Scientist: What is the starting design, and how does it sit on its target?

Colleague: It is a nanobody against a phage-associated protein from Neisseria. All structures here are computed, and every verdict on whether a change helps, hurts or leaves binding alone comes from calculation, not measurement.

Scientist: Here are the sequences, numbered consecutively along each chain, without an antibody scheme.

Target: MKMIARVTGMKRSKGITEKGQSYDSTKLFIEIQFPESQDMCGFATQEFTYGTYENYEKLLASGVKMPFKAEIDFDFVTTGKVVKQIVTNVVPVFEKPKNS

Starting nanobody: QVQLQESGGGLVQAGGSLRLSCTASGRTFSIEIVGWFRQAPGKDREFVAAISRFIGLTDNAGSVKGRFTISRDNAKNTVYLQMNSLKPEDTAVYYCAAVKFNPDSDTYEFNYWGQGTQVTVSS

Backbone model:
């Protein structure tokens, strides 16, 4: 599923936990609009996995600066009783240069 | 306190359709992901479909892809399961389940469960 959203930050990490589990990821922090209801409005920032450690540098190399808008492809997979939400693609939306 | 209430179950002939509803009440602002599970007699509870309330992301079990559609109405705090082309194998108790909003994690377990609604598909 694809939507335009604002990415407010990202981090990368790669290593082994204290329990010996390997990790290798880039995490994106994306503003998600709350469903408007009697009890909710506005946005919350939510964390999503975006591939491996290398995707951090690839995204920086594209010229983005935080925060930025992008066309983002979301997916999630449900296995048994567990759900994982991920980002599969990020296409930054660059505004027209202001030095005109 | 979140409570989930299923409705729309019943008896239907094979090839028929039903729409299940799951309505959340209480502190519903904390519910991000809603799913449907089913349990046939003598079998384990199995995943059917899930939806993210906030972004509308969906996932369906392979056995129901193309026949079942999950959807939401956030103004009513309700999630629907449209079940088409029903087969006798779809006979089960259908449970609504939910996951609490967690801005610090991309992995969730279903923590809230409804009481279930019976779906019976006759030949």
């Amino acid at each position: 599923m694809k939507m335009i959203a604002r990415v407010t930050g990202m981090k990368r990490s790669k290593g082994i936990t204290e329990k010996g589990q390997s990790y290798d990821s880039t995490k994106l922090f994306i503003e998600i609009q709350f469903p408007e209801s009697q009890d909710m409005c506005g946005f919350a920032t939510q964390e999503f996995t975006y591939g491996t450690y290398e995707n951090y540098e690839k995204l920086l190399a594209s010229g983005v600066k935080m925060p930025f808008k992008a066309e983002i492809d979301f997916d999630f997979v449900t296995t048994g009783k567990v759900v994982k939400q991920i980002v599969t693609n990020v296409v930054p939306v660059f505004e027209k240069p202001k030095n005109s | 306190q979140v409570q989930l209430q299923e409705s729309g179950g019943g008896l239907v002939q094979a090839g028929g359709s039903l729409r299940l509803s799951c309505t959340a009440s209480g502190r519903t602002f904390s519910i991000e992901i809603v799913g449907w599970f089913r349990q046939a007699p003598g079998k384990d509870r199995e995943f059917v479909a899930a939806i993210s309330r906030f972004i509308g992301l969906t996932d369906n079990a392979g056995s129901v892809k193309g026949r079942f559609t999950i959807s939401r109405d956030n103004a009513k705090n309700t999630v629907y399961l449209q079940m088409n082309s029903l087969k006798p194998e779809d006979t089960a108790v259908y449970y609504c389940a939910a996951v609490k909003f967690n801005p610090d994690s991309d992995t969730y377990e279903f923590n809230y469960w409804g009481q279930g609604t019976q779906v019976t598909v006759s030949s």

Colleague: The nanobody's CDR1 touches target M40, Q46, V83 and Q85. CDR2 covers a largely hydrophobic surface that includes target I32, F34, P35, F48, F74 and F76. CDR3 pairs its backbone with target K81, V83 and Q85, and reaches K27 and T49. Framework residues add peripheral contacts.

Scientist: What happens with E32->L + F54->Y, in CDR1 and CDR2?

Colleague: Predicted affinity is about the same. Leucine cannot make the glutamate's hydrogen bonds to target Q46 and Q85. Tyrosine keeps the ring contact with target F34 and P35 but loses M40. The starting design remains the template, meaning the best design so far.

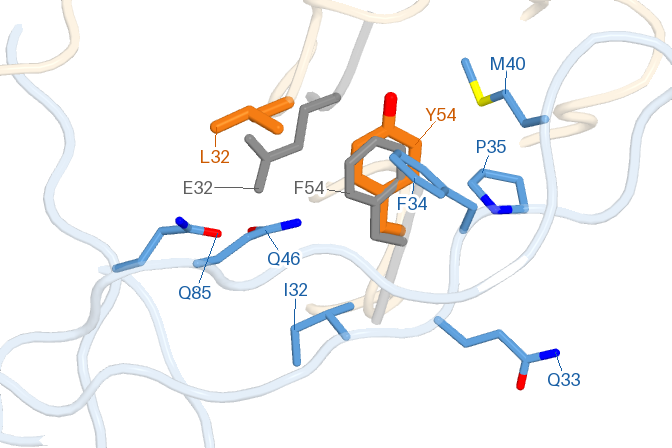
E32->L + F54->Y near target F34, P35, Q46 and Q85, with old side chains gray, new ones orange and target residues blue. Each close-up shows one of several predicted models, with close polar atoms joined by dashes; the text goes by what most predictions agree on, which may be fewer bonds.

Scientist: And E32->S alone?

Colleague: The predicted effect is neutral, so the template stays. Serine only grazes target Q46, which suggests the glutamate's hydrogen bonds add little overall, perhaps because burying a charge has its own cost.

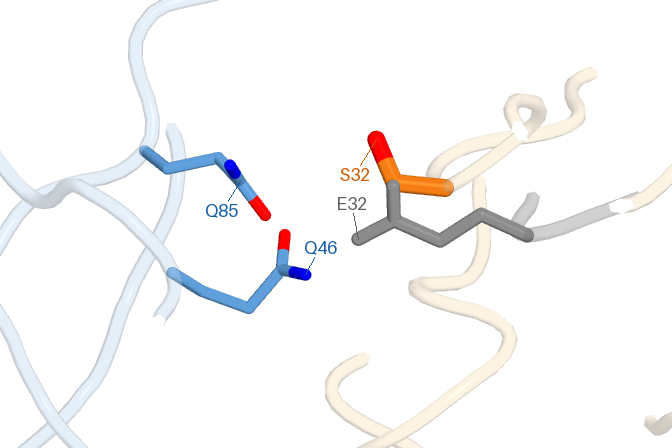
E32->S beside target Q46 and Q85.

Scientist: How about E32->L + N102->R, the second in CDR3?

Colleague: A large predicted gain, and this candidate becomes the template. L32 only brushes target Q46 and Q85, and position 102 has no lasting target contact before or after. Elsewhere in CDR3, F101 now rests on target Q46, and D106 fits closer against target K27 and E47. The loop may settle differently, but neither substitution can take sole credit.

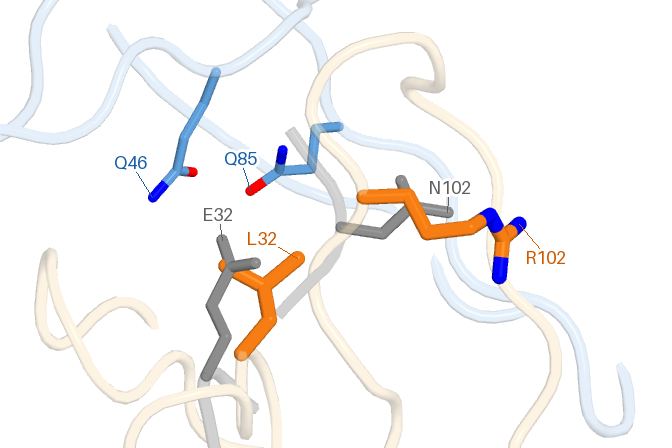
E32->L + N102->R, with target Q46 and Q85.

Scientist: What does F101->V do in CDR3?

Colleague: Predicted affinity falls. The phenylalanine lies against target Q46, and valine seems too short to reach it.

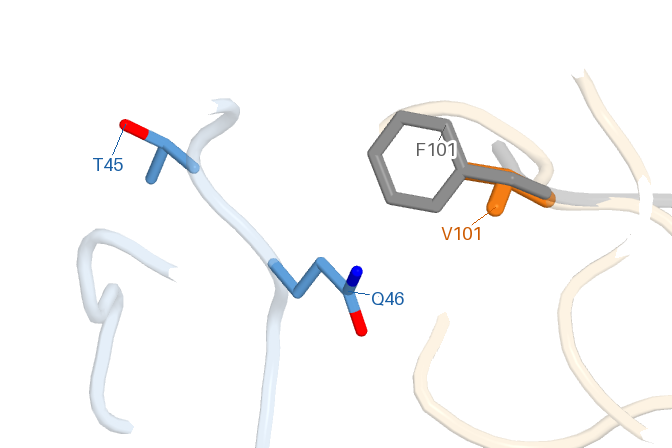
F101->V near target T45 and Q46.

Scientist: And F110->M, further along that loop?

Colleague: It is expected to be a weaker binder. Methionine keeps the backbone hydrogen bond and side-chain contact with target K81 but loses V83. A broad ring probably spans the two better than a flexible chain.

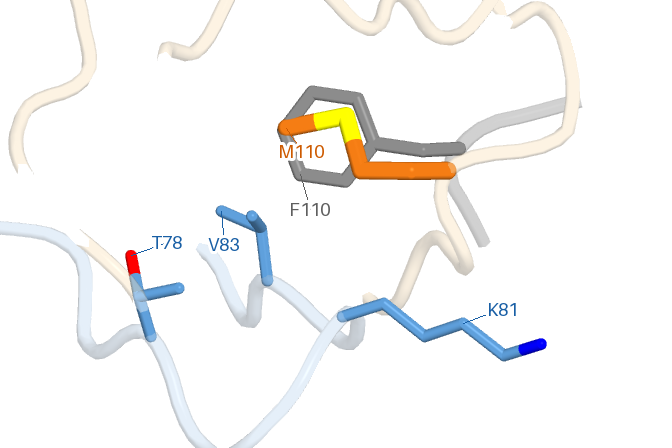
F110->M with target T78, K81 and V83.

Scientist: What about S105->T, also in CDR3?

Colleague: The predicted effect is negative. The hydrogen bond from position 105 to target E47 disappears, as do the contact between binder F101 and target Q46 and the close fit of D106 against target K27. Threonine's branching may disturb the loop's shape.

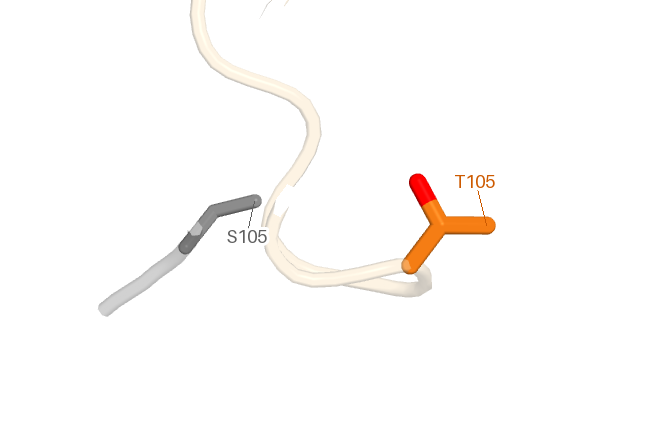
S105->T, with the old binder laid onto the new pose and no target residue close enough to draw.

Scientist: Back in CDR2, how does D59->V fare?

Colleague: Predicted affinity is lower. Valine still touches target F76 but cannot replace the aspartate's hydrogen bonds to the backbone and side chain of target T78. This edge of the hydrophobic surface appears to need a polar partner.

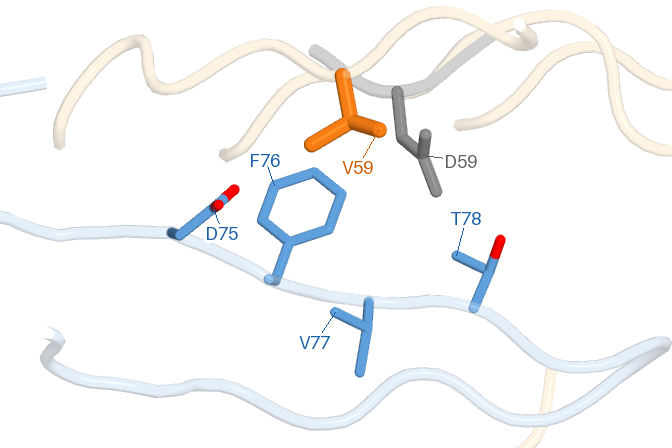
D59->V beside target D75, F76, V77 and T78.

Scientist: What if CDR1 takes L32->S?

Colleague: That gives a predicted loss. Leucine's light touch on target Q46 and Q85 is gone, though binder Y108 gains a hydrogen bond to Q85. Leucine's bulk seems useful in this template, more than its sparse contacts would suggest.

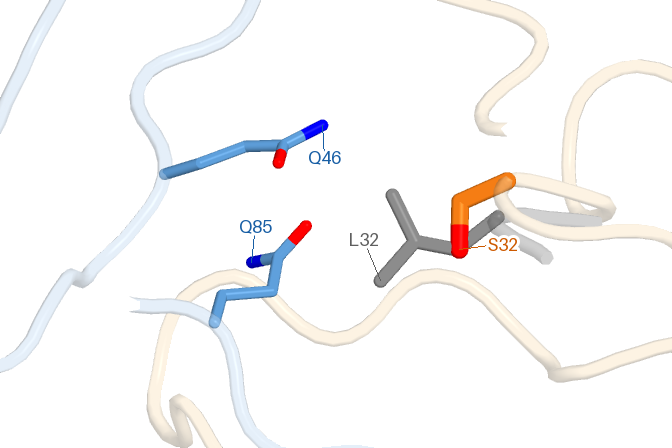
L32->S near target Q46 and Q85.

Scientist: And T107->S in CDR3?

Colleague: Predicted affinity falls. Both residues merely skim target V82, V83 and K84, so the contacts don't explain it. Threonine's preference for an extended backbone might matter here.

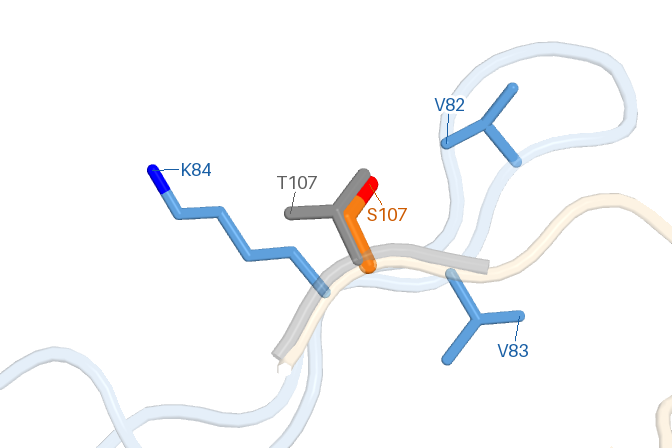
T107->S alongside target V82, V83 and K84.

Scientist: What comes of F54->W in CDR2?

Colleague: Predicted affinity rises, and the substitution joins the template. Tryptophan keeps the contacts with target I32, F34 and P35 and extends to A44 and Q46. The larger ring apparently covers surface that phenylalanine leaves open.

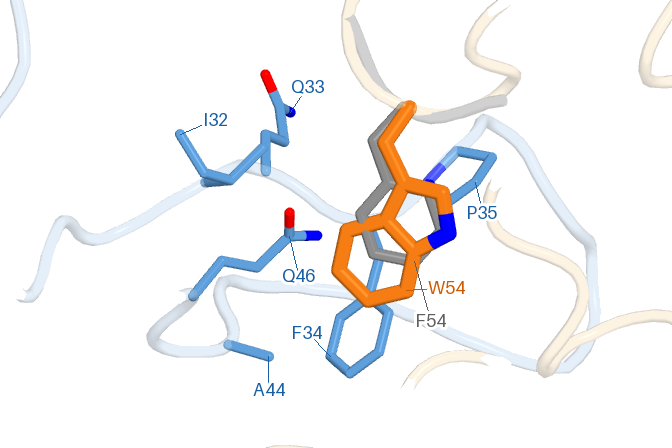
F54->W among target I32, F34, P35, A44 and Q46.

Scientist: How about W54->F + F110->G?

Colleague: A large predicted loss. Position 54 retreats to target F34 and P35, while G110 loses both the backbone hydrogen bond to target K81 and the ring's contacts with K81 and V83. Binder D106 also loses part of its hold around target T49. Both positions give up bulk, and both probably contribute.

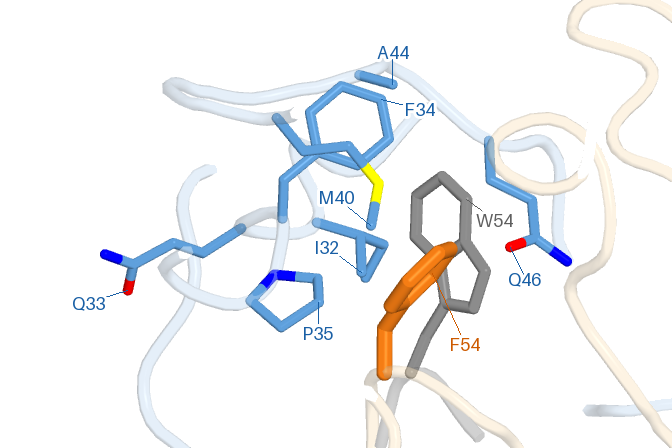
The W54->F substitution, with target I32, F34, P35, A44 and Q46.

Scientist: And D106->E + Y108->F, both in CDR3?

Colleague: Predicted affinity is much lower. Glutamate keeps the salt bridge to target K27 and a hydrogen bond to T49, but loses the one to T49's backbone. F108 retains tyrosine's contacts with target V83 and Q85. The longer acid may fit poorly, though the missing hydroxyl cannot be ruled out.

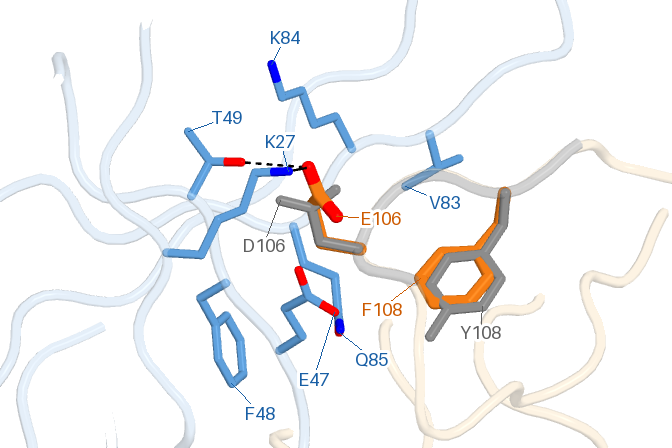
D106->E + Y108->F, with target K27, E47, T49, V83 and Q85.

Scientist: What about F29->G + I51->P + I55->F, across CDR1 and CDR2?

Colleague: Predicted affinity drops sharply, and the nanobody can no longer be placed reliably. In the template, F29 touches target M40, I51 grazes F76, and I55 nestles against I32, F48 and F74. A lost ring, a proline-distorted backbone or crowding at 55 could each be responsible.

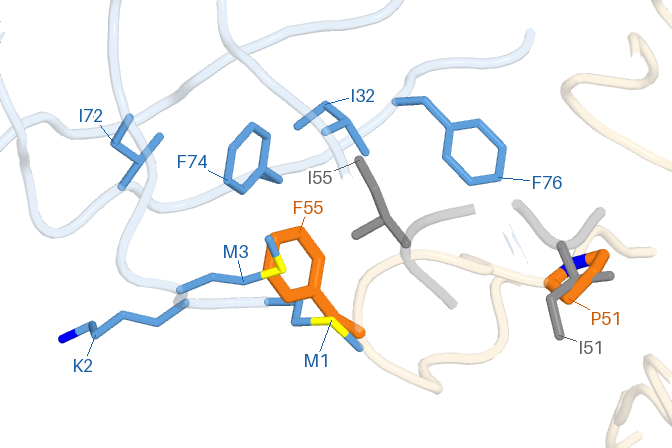
I51->P and I55->F, laid onto the earlier design's pose near target M3, I32, F74 and F76.

Scientist: How does L57->V do in CDR2?

Colleague: The predicted effect is positive, so it is carried forward. Valine touches the same target residues, M1, F74, D75 and F76, while binder S52 gains contact with F76 and L32 with target Q85. The smaller side chain may let the loops sit closer.

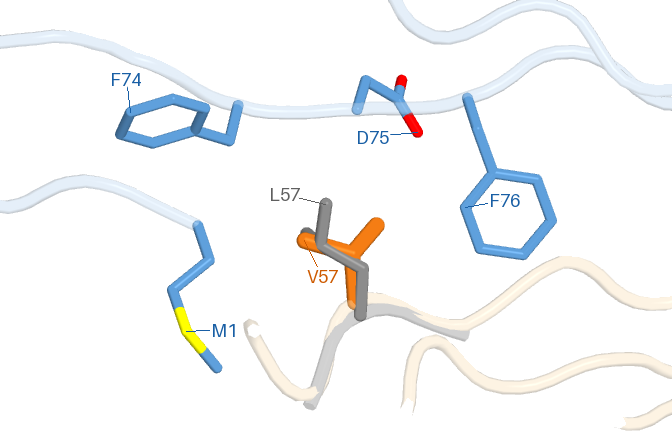
L57->V against target M1, F74, D75 and F76.

Scientist: And F101->M + S105->P + D106->T in CDR3?

Colleague: This candidate is expected to be a much weaker binder. Methionine hardly reaches target Q46, and proline touches target E47 without the hydrogen bond. T106 loses the aspartate's whole network with target K27, T49 and Q85. That is the most visible damage, though the substitutions cannot be separated.

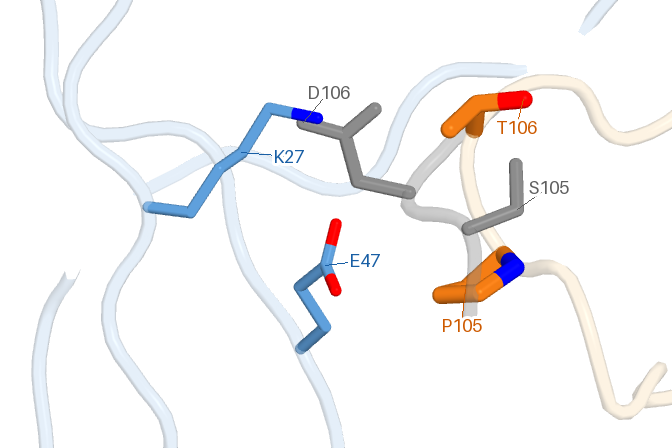
S105->P and D106->T near target K27 and E47, with the old binder laid onto the new pose.

Scientist: What happens with L32->Y + S105->P?

Colleague: The predicted loss is large, and the binding position becomes uncertain. The template has L32 against target Q85 and S105 hydrogen-bonded to E47. Tyrosine may be too bulky, or proline, which is rigid and lacks a backbone NH, may reshape CDR3.

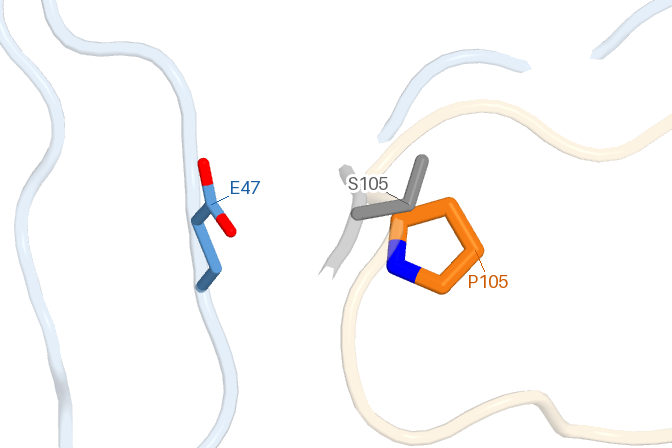
The S105->P substitution beside target E47.

Scientist: And L32->F + F101->N?

Colleague: Predicted affinity falls steeply. F32 loses leucine's contact with target Q85, and N101 trades nonpolar contact with Q46 for a hydrogen bond. Binder F29, I55 and N74 also lose contacts, hinting at a wider shift that one new bond cannot offset.

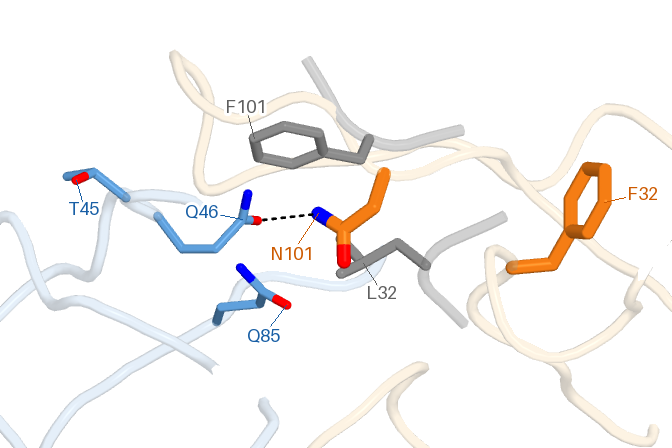
L32->F + F101->N near target T45, Q46 and Q85.

Scientist: What does D106->Q do alone?

Colleague: Predicted affinity is lower. Neutral glutamine removes the repulsion with nearby target E47, but also loses the K27 salt bridge and the hydrogen bonds to T49 and Q85. Binder S105 lets go of E47 too. The short, charged aspartate appears to anchor this stretch.

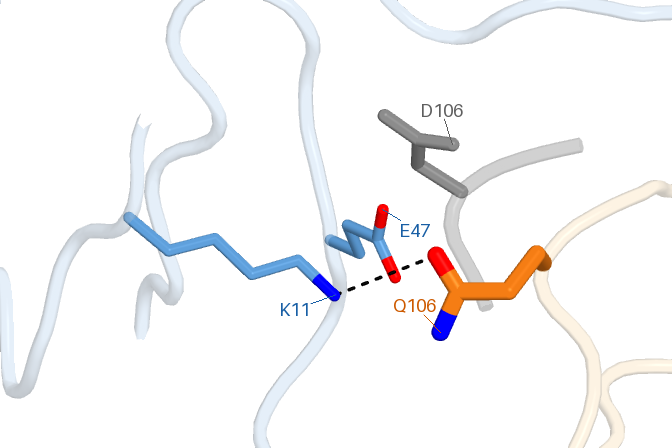
D106->Q near target K11 and E47, with the old binder laid onto the new pose.

Scientist: How about S52->N + K100->L + F101->L, in CDR2 and CDR3?

Colleague: A predicted gain, and all three enter the template. Asparagine keeps serine's contact with target F76 and adds a hydrogen bond to Q85. L101 still reaches target Q46, unlike valine, while position 100 has no persistent target contact either way. The new bond is a plausible cause, but it is not isolated.

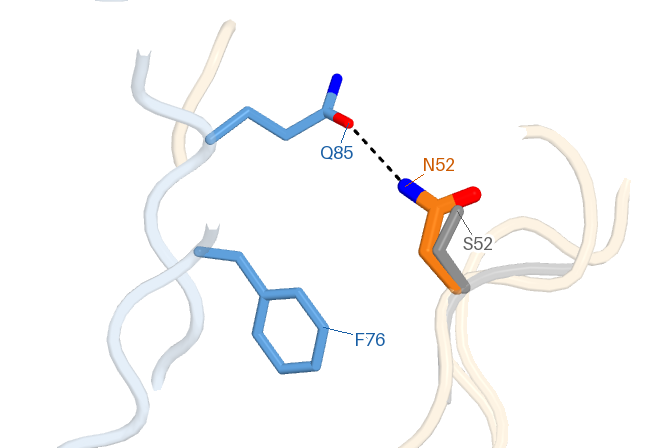
The S52->N substitution with target F76 and Q85.

Scientist: Which design is best overall?

Colleague: That one, with E32->L + S52->N + F54->W + L57->V + K100->L + F101->L + N102->R. Its predicted affinity is much higher than the starting design's, and its interface is modelled with confidence.

Final nanobody: QVQLQESGGGLVQAGGSLRLSCTASGRTFSILIVGWFRQAPGKDREFVAAINRWIGVTDNAGSVKGRFTISRDNAKNTVYLQMNSLKPEDTAVYYCAAVLLRPDSDTYEFNYWGQGTQVTVSS

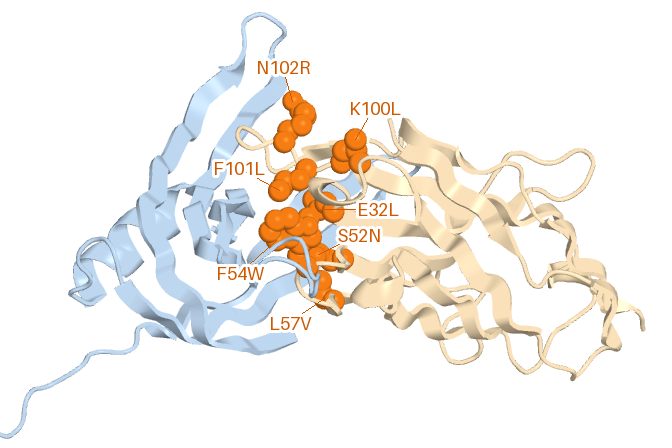
The final complex, with the target pale blue, the nanobody pale orange and side chains that differ from the start as orange spheres.

Scientist: So what does this target want from a binder?

Colleague: In CDR2, the predictions favor hydrophobic side chains of the right size: tryptophan at 54 over target I32, F34 and P35, and compact valine at 57 by F76, with I55 retained between them. Beside these, they favor aspartate at 59 to bond with target T78, and asparagine at 52 can reach Q85.

In CDR3, they favor aspartate at 106 for target K27 and T49, serine at 105, threonine at 107, and phenylalanine at 110 across target K81 and V83, with the backbone pairing along that stretch intact. Leucine suits position 32, and 101 seems to need a nonpolar side chain that reaches target Q46. R102 and L100 accompany predicted gains, but their own roles are unresolved.

The predictions argue against replacing D59 or D106, or shrinking F110. Aromatics at 32 and prolines at 51 or 105 also look risky, though they appear only alongside other substitutions.